How does a binder grip a helical surface where aromatic rings lie among acidic and basic side chains? It has to cover nonpolar atoms without leaving nearby charges stranded. That is the problem this nanobody faces on the C-terminal domain of Arabidopsis thaliana glutathione S-transferase U25.

Target sequence: DPYQRAQAKFWGDFIDKKVYASARLIWGAKGEEHEAGKKEFIEILKTLESELGDKTYFGGETFGYVDIALIGFYSWFEAYEKFGSFSIEAECPKLIAWGKRCVERESVAKSLPDSEKIIKF

Starting nanobody: EVQLVESGGGLVQPGGSLTLSCAASGFTIRYSSMAWYRQAPGKKRELVAGIIDESNIVYMDSVKGRFTISRDNAKNSVYLQMNSLRAEDTAVYYCAAIITLGRGGVYWGQGTLVTVSS

The predicted pose of the binder on its target:
């Protein structure tokens, strides 16, 4: 479906660029740059939560391209919370619920690194 | 207050051209992602074109080569040049801003009607 393809590409590319860039500042920057990155990261997740809305997945009833793009970052959420001293669940509860739905899928669970191993690095 | 005001819609014959404009206020578009969506009666709203940043632009397949999205940061405006219009392009066109600095979210204009008909 060409309509679904363009929407998926837009939001997938948005995630790859915006979530990555802001998250990097949470774990890799200090002072004003760190705080700005954290604030932007939270705002980006809220925007994605709004786009998710009441859908099961970003692709609607089916797990799709946008979900794949974001779920890779989900494994890092606990690390971002630790480095940034904030709660993603407090800010974006629907995204946390979405992430839990996604990781119940066998293919996703096998693909994601253990969050405890990520934090210890 | 974030505001997006679309203009440039109208009635045009098949094969014709229109330029849609979206004037933004209350934020700077330079650091935002901007998009045009459209919605025809009885159909879902669909993404037509989007600018994620200066180097990443997305188009729906059916408009590639016919439509061009662009922005003018000095005028805080985004445009959709629509050429070779077809009846199936008839829809209300909405400007959208995907804001990540300040109050994050997706913001919409009120829309401008484009009708392609003989």
């Amino acid at each position: 479906d060409p309509y679904q393809r363009a929407q998926a590409k837009f939001w997938g590319d948005f995630i790859d660029k915006k979530v990555y860039a802001s998250a990097r500042l949470i774990w890799g920057a200090k002072g004003e740059e760190h705080e700005a990155g954290k604030k932007e990261f939270i705002e980006i997740l809220k925007t994605l939560e709004s786009e998710l809305g009441d859908k099961t997945y970003f692709g609607g009833e089916t797990f799709g391209y946008v979900d794949i793009a974001l779920i890779g970052f989900y494994s890092w959420f606990e690390a971002y919370e630790k480095f940034g001293s904030f709660s993603i669940e407090a800010e974006c509860p629907k995204l946390i619920a979405w992430g839990k739905r996604c990781v119940e899928r066998e293919s996703v669970a096998k693909s994601l690194p253990d969050s405890e191993k990520i934090i210890k690095f | 207050e974030v505001q997006l005001v679309e203009s440039g819609g109208g009635l045009v014959q098949p094969g014709g051209s229109l330029t849609l404009s979206c004037a933004a206020s209350g934020f700077t578009i330079r650091y935002s992602s901007m998009a045009w969506y459209r919605q025809a009666p009885g159909k879902k709203r669909e993404l037509v074109a989007g600018i994620i940043d200066e180097s990443n632009i997305v188009y729906m397949d059916s408009v590639k080569g016919r439509f061009t999205i662009s922005r003018d940061n000095a005028k805080n405006s985004v445009y959709l040049q629509m050429n070779s219009l077809r009846a199936e392009d008839t829809a209300v066109y909405y400007c959208a801003a995907i804001i990540t600095l300040g109050r994050g979210g997706v913001y919409w204009g009120q829309g401008t009607l484009v009708t392609v008909s003989s």

All structures and mutation effects here are computed predictions, not measurements. Numbering is sequential along each chain, not by an antibody scheme. Each design mutates the working design, the best nanobody so far.

## Design 1

Ser33 rests against target Phe14, and the Gly104 backbone hydrogen-bonds to target Glu43. Would ordering p.Ser33Tyr + p.Gly104Asn give me a better binder?

No, a far worse one is predicted, with no reliable pose. Either larger side chain may crowd the interface.

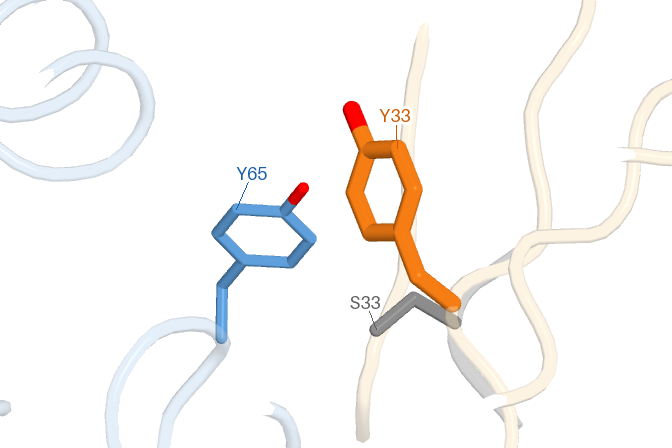
Close-up of p.Ser33Tyr with target Tyr65, the old binder overlaid on the new pose (old side chain gray, new orange, target blue). The close-ups each come from a single predicted structure, whose polar contacts are dashed; the text counts only contacts that most of the models share.

## Design 2

Gly102, in CDR3, only grazes target Glu43. Would p.Gly102Pro disrupt binding?

No, it enhances predicted binding and joins the working design. Proline also only grazes Glu43, but Tyr37 gains a hydrogen bond to target Trp11, and Leu101 reaches target Glu43. Proline may stiffen the loop in a useful shape.

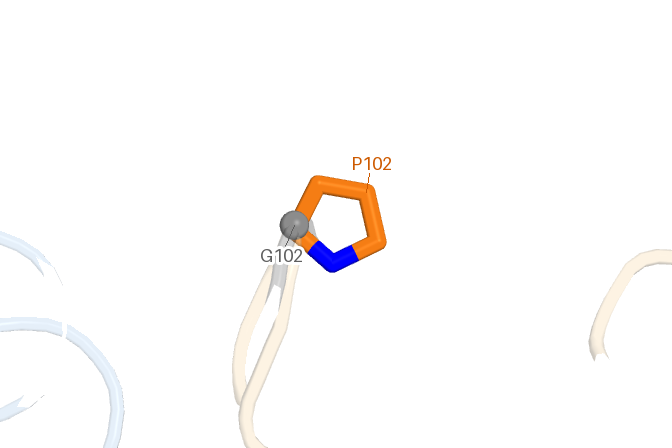
Close-up of p.Gly102Pro, with no target residue near enough to draw.

## Design 3

Gly104 meets target Glu43 through its backbone. Should p.Gly104His go into affinity maturation?

No; it seems to undermine modelled binding. Histidine hydrogen-bonds to target Glu43 and touches target Lys46, yet Tyr37 and Asn56 lose hydrogen bonds to target Trp11 and Asp13, respectively. Accommodating the ring may shift the nanobody.

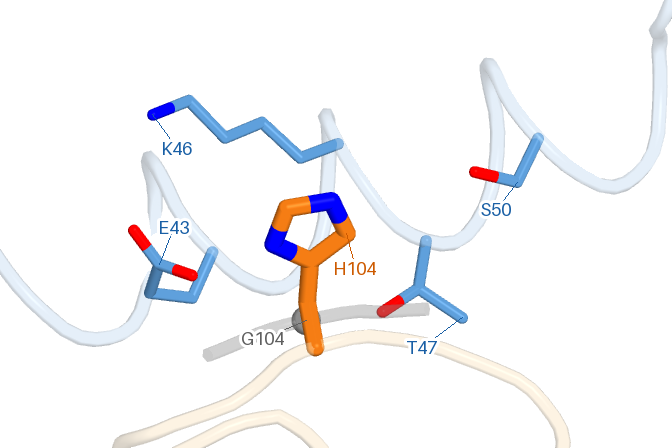
Close-up of p.Gly104His with target Glu43, Lys46, Thr47 and Ser50.

## Design 4

Leu101 lies against target Glu40 and Glu43, the latter also Gly104's partner. How would p.Leu101His + p.Gly104His change the interaction?

It is predicted to weaken it. The histidines hydrogen-bond to those glutamates, but Ile99 loses its backbone bond to target Thr47, suggesting a displaced loop. His104 was unfavorable alone, so His101's role is unclear.

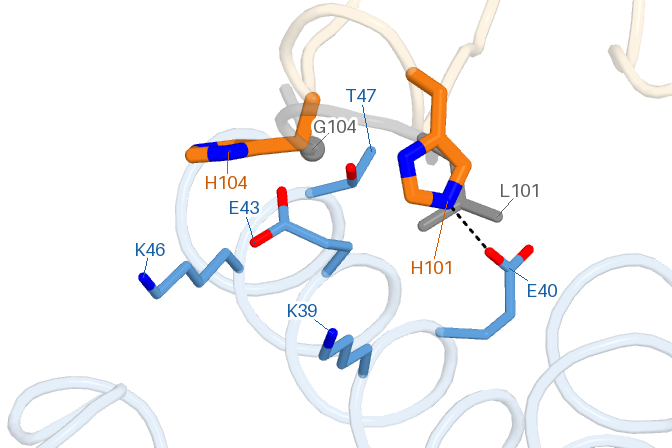
Close-up of p.Leu101His + p.Gly104His with target Glu40, Glu43, Lys46 and Thr47.

## Design 5

Val58, in CDR2, contacts target Ala6 and Lys9. Would ordering p.Val58Leu give me a better binder?

No, a worse one is expected. Leucine trades target Ala6 for Phe10, and the hydrogen bonds to target Trp11 and Asp13 disappear. The longer side chain may fit poorly.

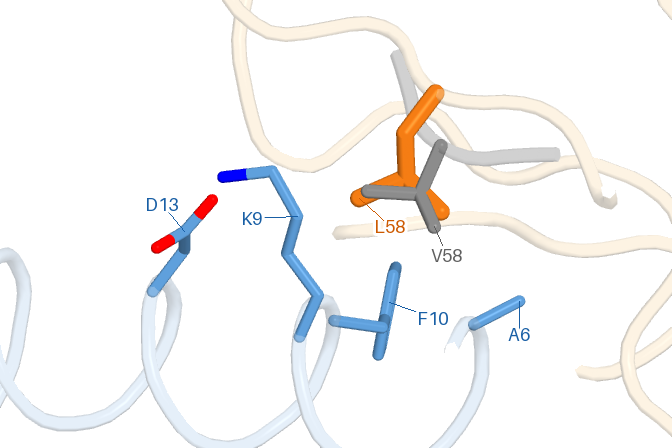
Close-up of p.Val58Leu with target Ala6, Lys9, Phe10 and Asp13.

## Design 6

Ile98, in CDR3, nestles against target Phe10, Trp11 and Phe14. Would p.Ile98Leu disrupt binding?

No, predicted binding looks undisturbed. Leucine keeps all these rings and adds target Thr47, so either aliphatic shape seems to serve. The working design retains isoleucine.

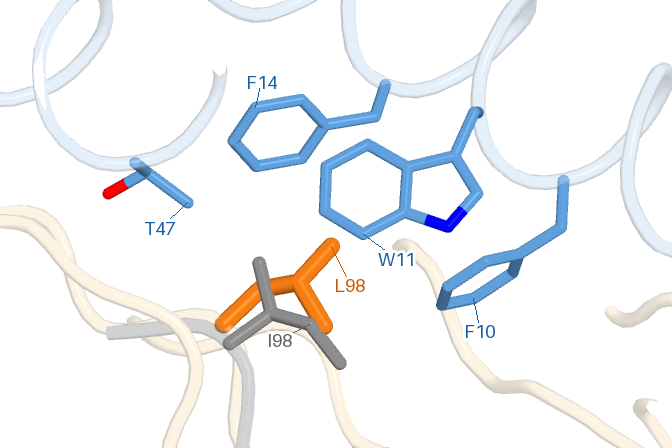
Close-up of p.Ile98Leu with target Phe10, Trp11, Phe14 and Thr47.

## Design 7

Ala35, in CDR1, scarcely reaches target Phe10. Should p.Ala35Leu go into affinity maturation?

It is optional; computed binding seems unaffected, and alanine stays. Leucine presses against target Phe10, but the hydrogen bonds to target Trp11 and Asp13 go, as does Asp61's salt bridge to target Arg5. Gains and losses may cancel.

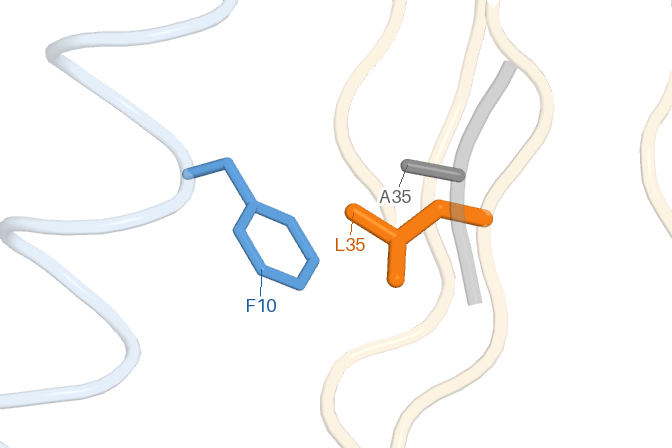
Close-up of p.Ala35Leu with target Phe10.

## Design 8

Leu101 covers target Glu40 and Glu43, while Pro102 brushes the latter. How would p.Leu101Arg + p.Pro102Tyr change the interaction?

It is expected to weaken it. Both new residues only skim the target, and arginine forms no salt bridge despite the nearby acids. Lost leucine packing or lost proline rigidity could be responsible.

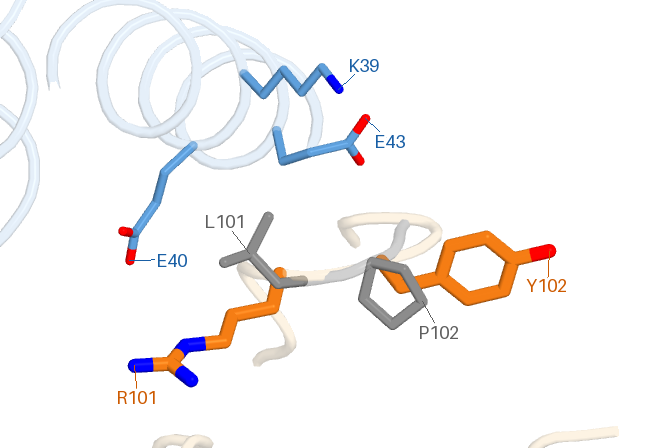
Close-up of p.Leu101Arg + p.Pro102Tyr with target Lys39, Glu40 and Glu43.

## Design 9

Val106, in CDR3, touches target Trp11 and Glu51 and makes a backbone hydrogen bond to target Ser50. Would ordering p.Val106Tyr give me a better binder?

No, the prediction is a worse binder. Tyrosine hydrogen-bonds to target Trp11 but gives up valine's other partners, and Tyr37 loses its bonds to target Gln7 and Trp11. The new ring may compete with Tyr37.

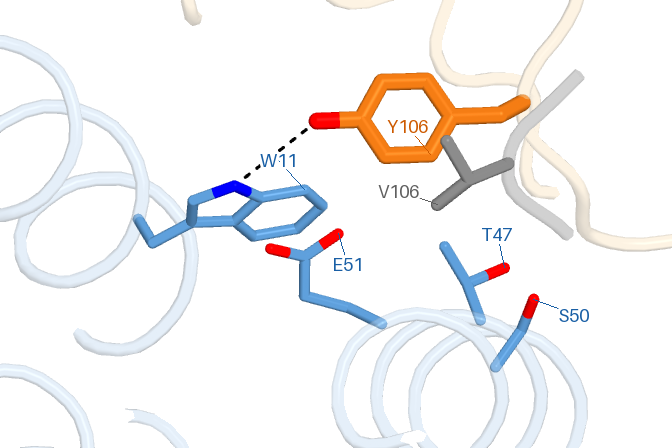
Close-up of p.Val106Tyr with target Trp11, Thr47, Ser50 and Glu51.

## Design 10

Val58 still sits against target Ala6 and Lys9. Would p.Val58Thr disrupt binding?

No, it enhances modelled binding and is carried forward. Threonine keeps both contacts, adds target Phe10 and hydrogen-bonds to target Lys9. Leucine also reached Phe10, so the advantage probably lies in combining valine's compact shape with a hydroxyl.

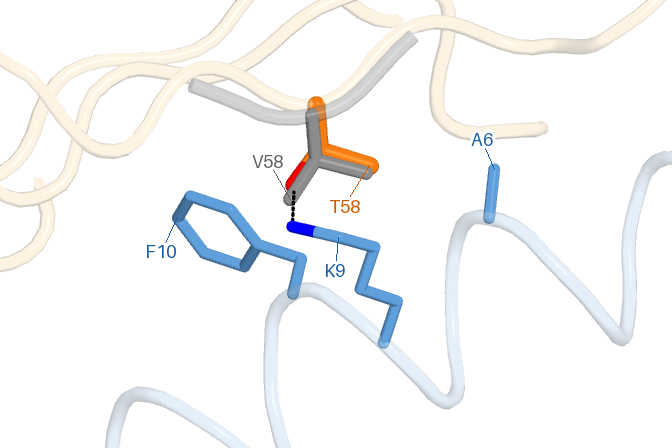
Close-up of p.Val58Thr with target Ala6, Lys9 and Phe10.

## Design 11

Ile51, in CDR2, lightly touches target Phe10, and the Gly105 backbone hydrogen-bonds to target Thr47. Should p.Ile51Val + p.Gly105Ala go into affinity maturation?

Yes; the pair seems to boost predicted binding slightly, and both enter the working design. The unchanged contacts do not explain why, and neither mutation can be credited alone.

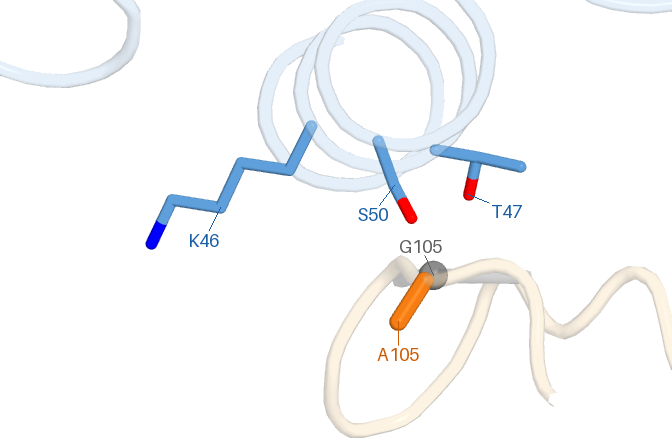
Close-up of p.Gly105Ala with target Lys46, Thr47 and Ser50.

## Design 12

Asn56, in CDR2, hydrogen-bonds to target Asp13, and Leu101 leans on target Glu40 and Glu43. How would p.Asn56Ser + p.Leu101Ser change the interaction?

It would weaken it, by this prediction. Ser56 bonds to target Lys17 instead, Asp53 loses its salt bridge to that lysine, and Ser101 finds no lasting contact. Serine may be too short at either position.

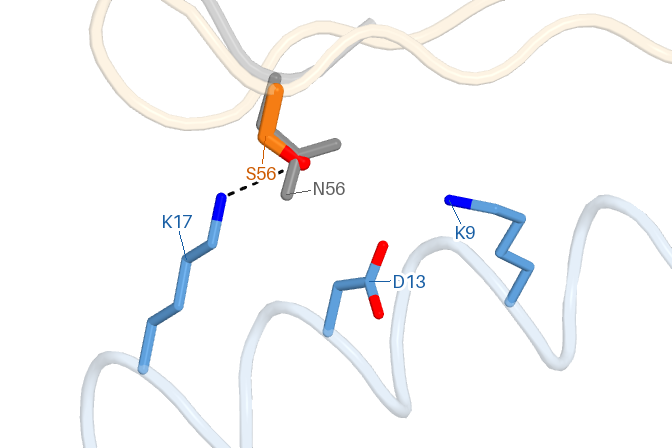
Close-up of p.Asn56Ser with target Lys9, Asp13 and Lys17.

## Design 13

Gly104 retains its backbone bond to target Glu43. Would ordering p.Gly104Trp give me a better binder?

No, a much worse one is predicted, and no dependable pose emerges. Together with the histidine result, this suggests that the loop needs glycine's small size or backbone freedom here.

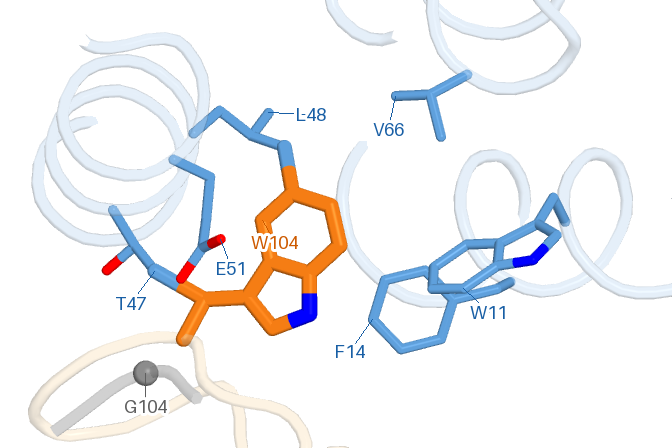
Close-up of p.Gly104Trp, the old binder overlaid on the new pose, with target Trp11, Phe14, Thr47, Leu48, Glu51 and Val66.

## Design 14

Ser32, in CDR1, has no consistent target partner, while the Ile99 backbone bonds to target Thr47. Would p.Ser32Asp + p.Ile99Thr disrupt binding?

Yes, computed binding is severely disrupted. The pose is too uncertain for contacts to explain the loss or implicate either mutation.

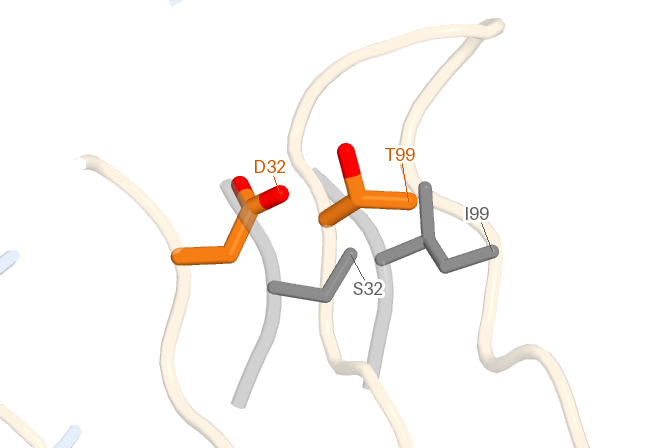
Close-up of p.Ser32Asp + p.Ile99Thr, with no target residue near enough to draw.

## Design 15

Asp53, in CDR2, forms salt bridges with target Lys17 and Lys18, and Thr58 contacts target Ala6, Lys9 and Phe10. Should p.Asp53Lys + p.Thr58Met go into affinity maturation?

No; the pair seems to undermine predicted binding badly. Methionine keeps threonine's partners, but Lys53 loses the salt bridges and puts a positive charge beside target Lys18. Charge reversal is a plausible cause, though methionine's length may also matter.

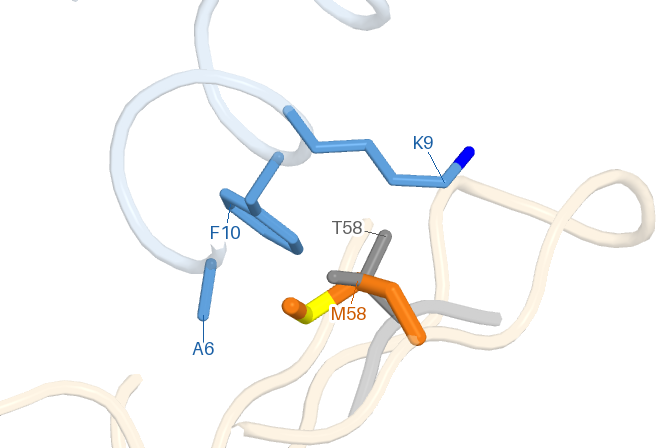
Close-up of p.Thr58Met with target Ala6, Lys9 and Phe10.

## What the target wants

The best design carries p.Ile51Val + p.Val58Thr + p.Gly102Pro + p.Gly105Ala. Its interface is confidently modelled, and it is predicted to bind far better than the starting nanobody.

Final sequence: EVQLVESGGGLVQPGGSLTLSCAASGFTIRYSSMAWYRQAPGKKRELVAGVIDESNITYMDSVKGRFTISRDNAKNSVYLQMNSLRAEDTAVYYCAAIITLPRGAVYWGQGTLVTVSS

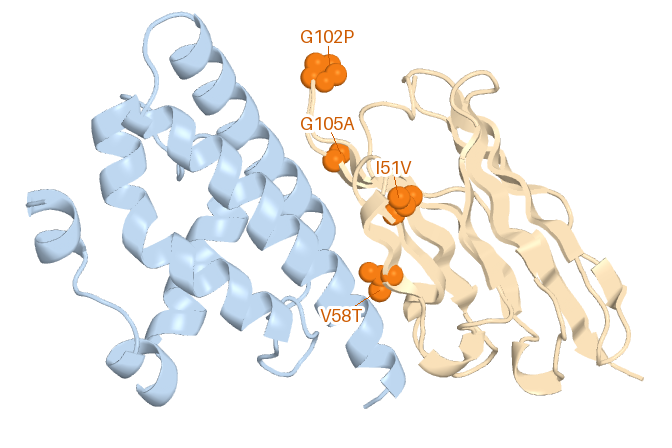
The final complex, with the target pale blue, the nanobody pale orange and mutated side chains as orange spheres.

The predictions favor aliphatic cover for target Phe10, Trp11 and Phe14, supplied by nanobody Leu47, Ile52 and isoleucine or leucine at 98. Polar partners surround this patch: Asp53 for target Lys17 and Lys18, Asp61 for target Arg5, Tyr37 for target Gln7 and Trp11, and Asn56 for target Asp13. At nanobody position 58, compact, polar threonine is preferred.

In CDR3, they favor Leu101, Pro102, Gly104, a small residue at 105 and Val106, with backbone hydrogen bonds to target Glu43, Thr47 and Ser50. They argue against bulky rings at 104 and 106, longer side chains at 58 and, less certainly, positive charge at 53. A new contact is best weighed against those it displaces.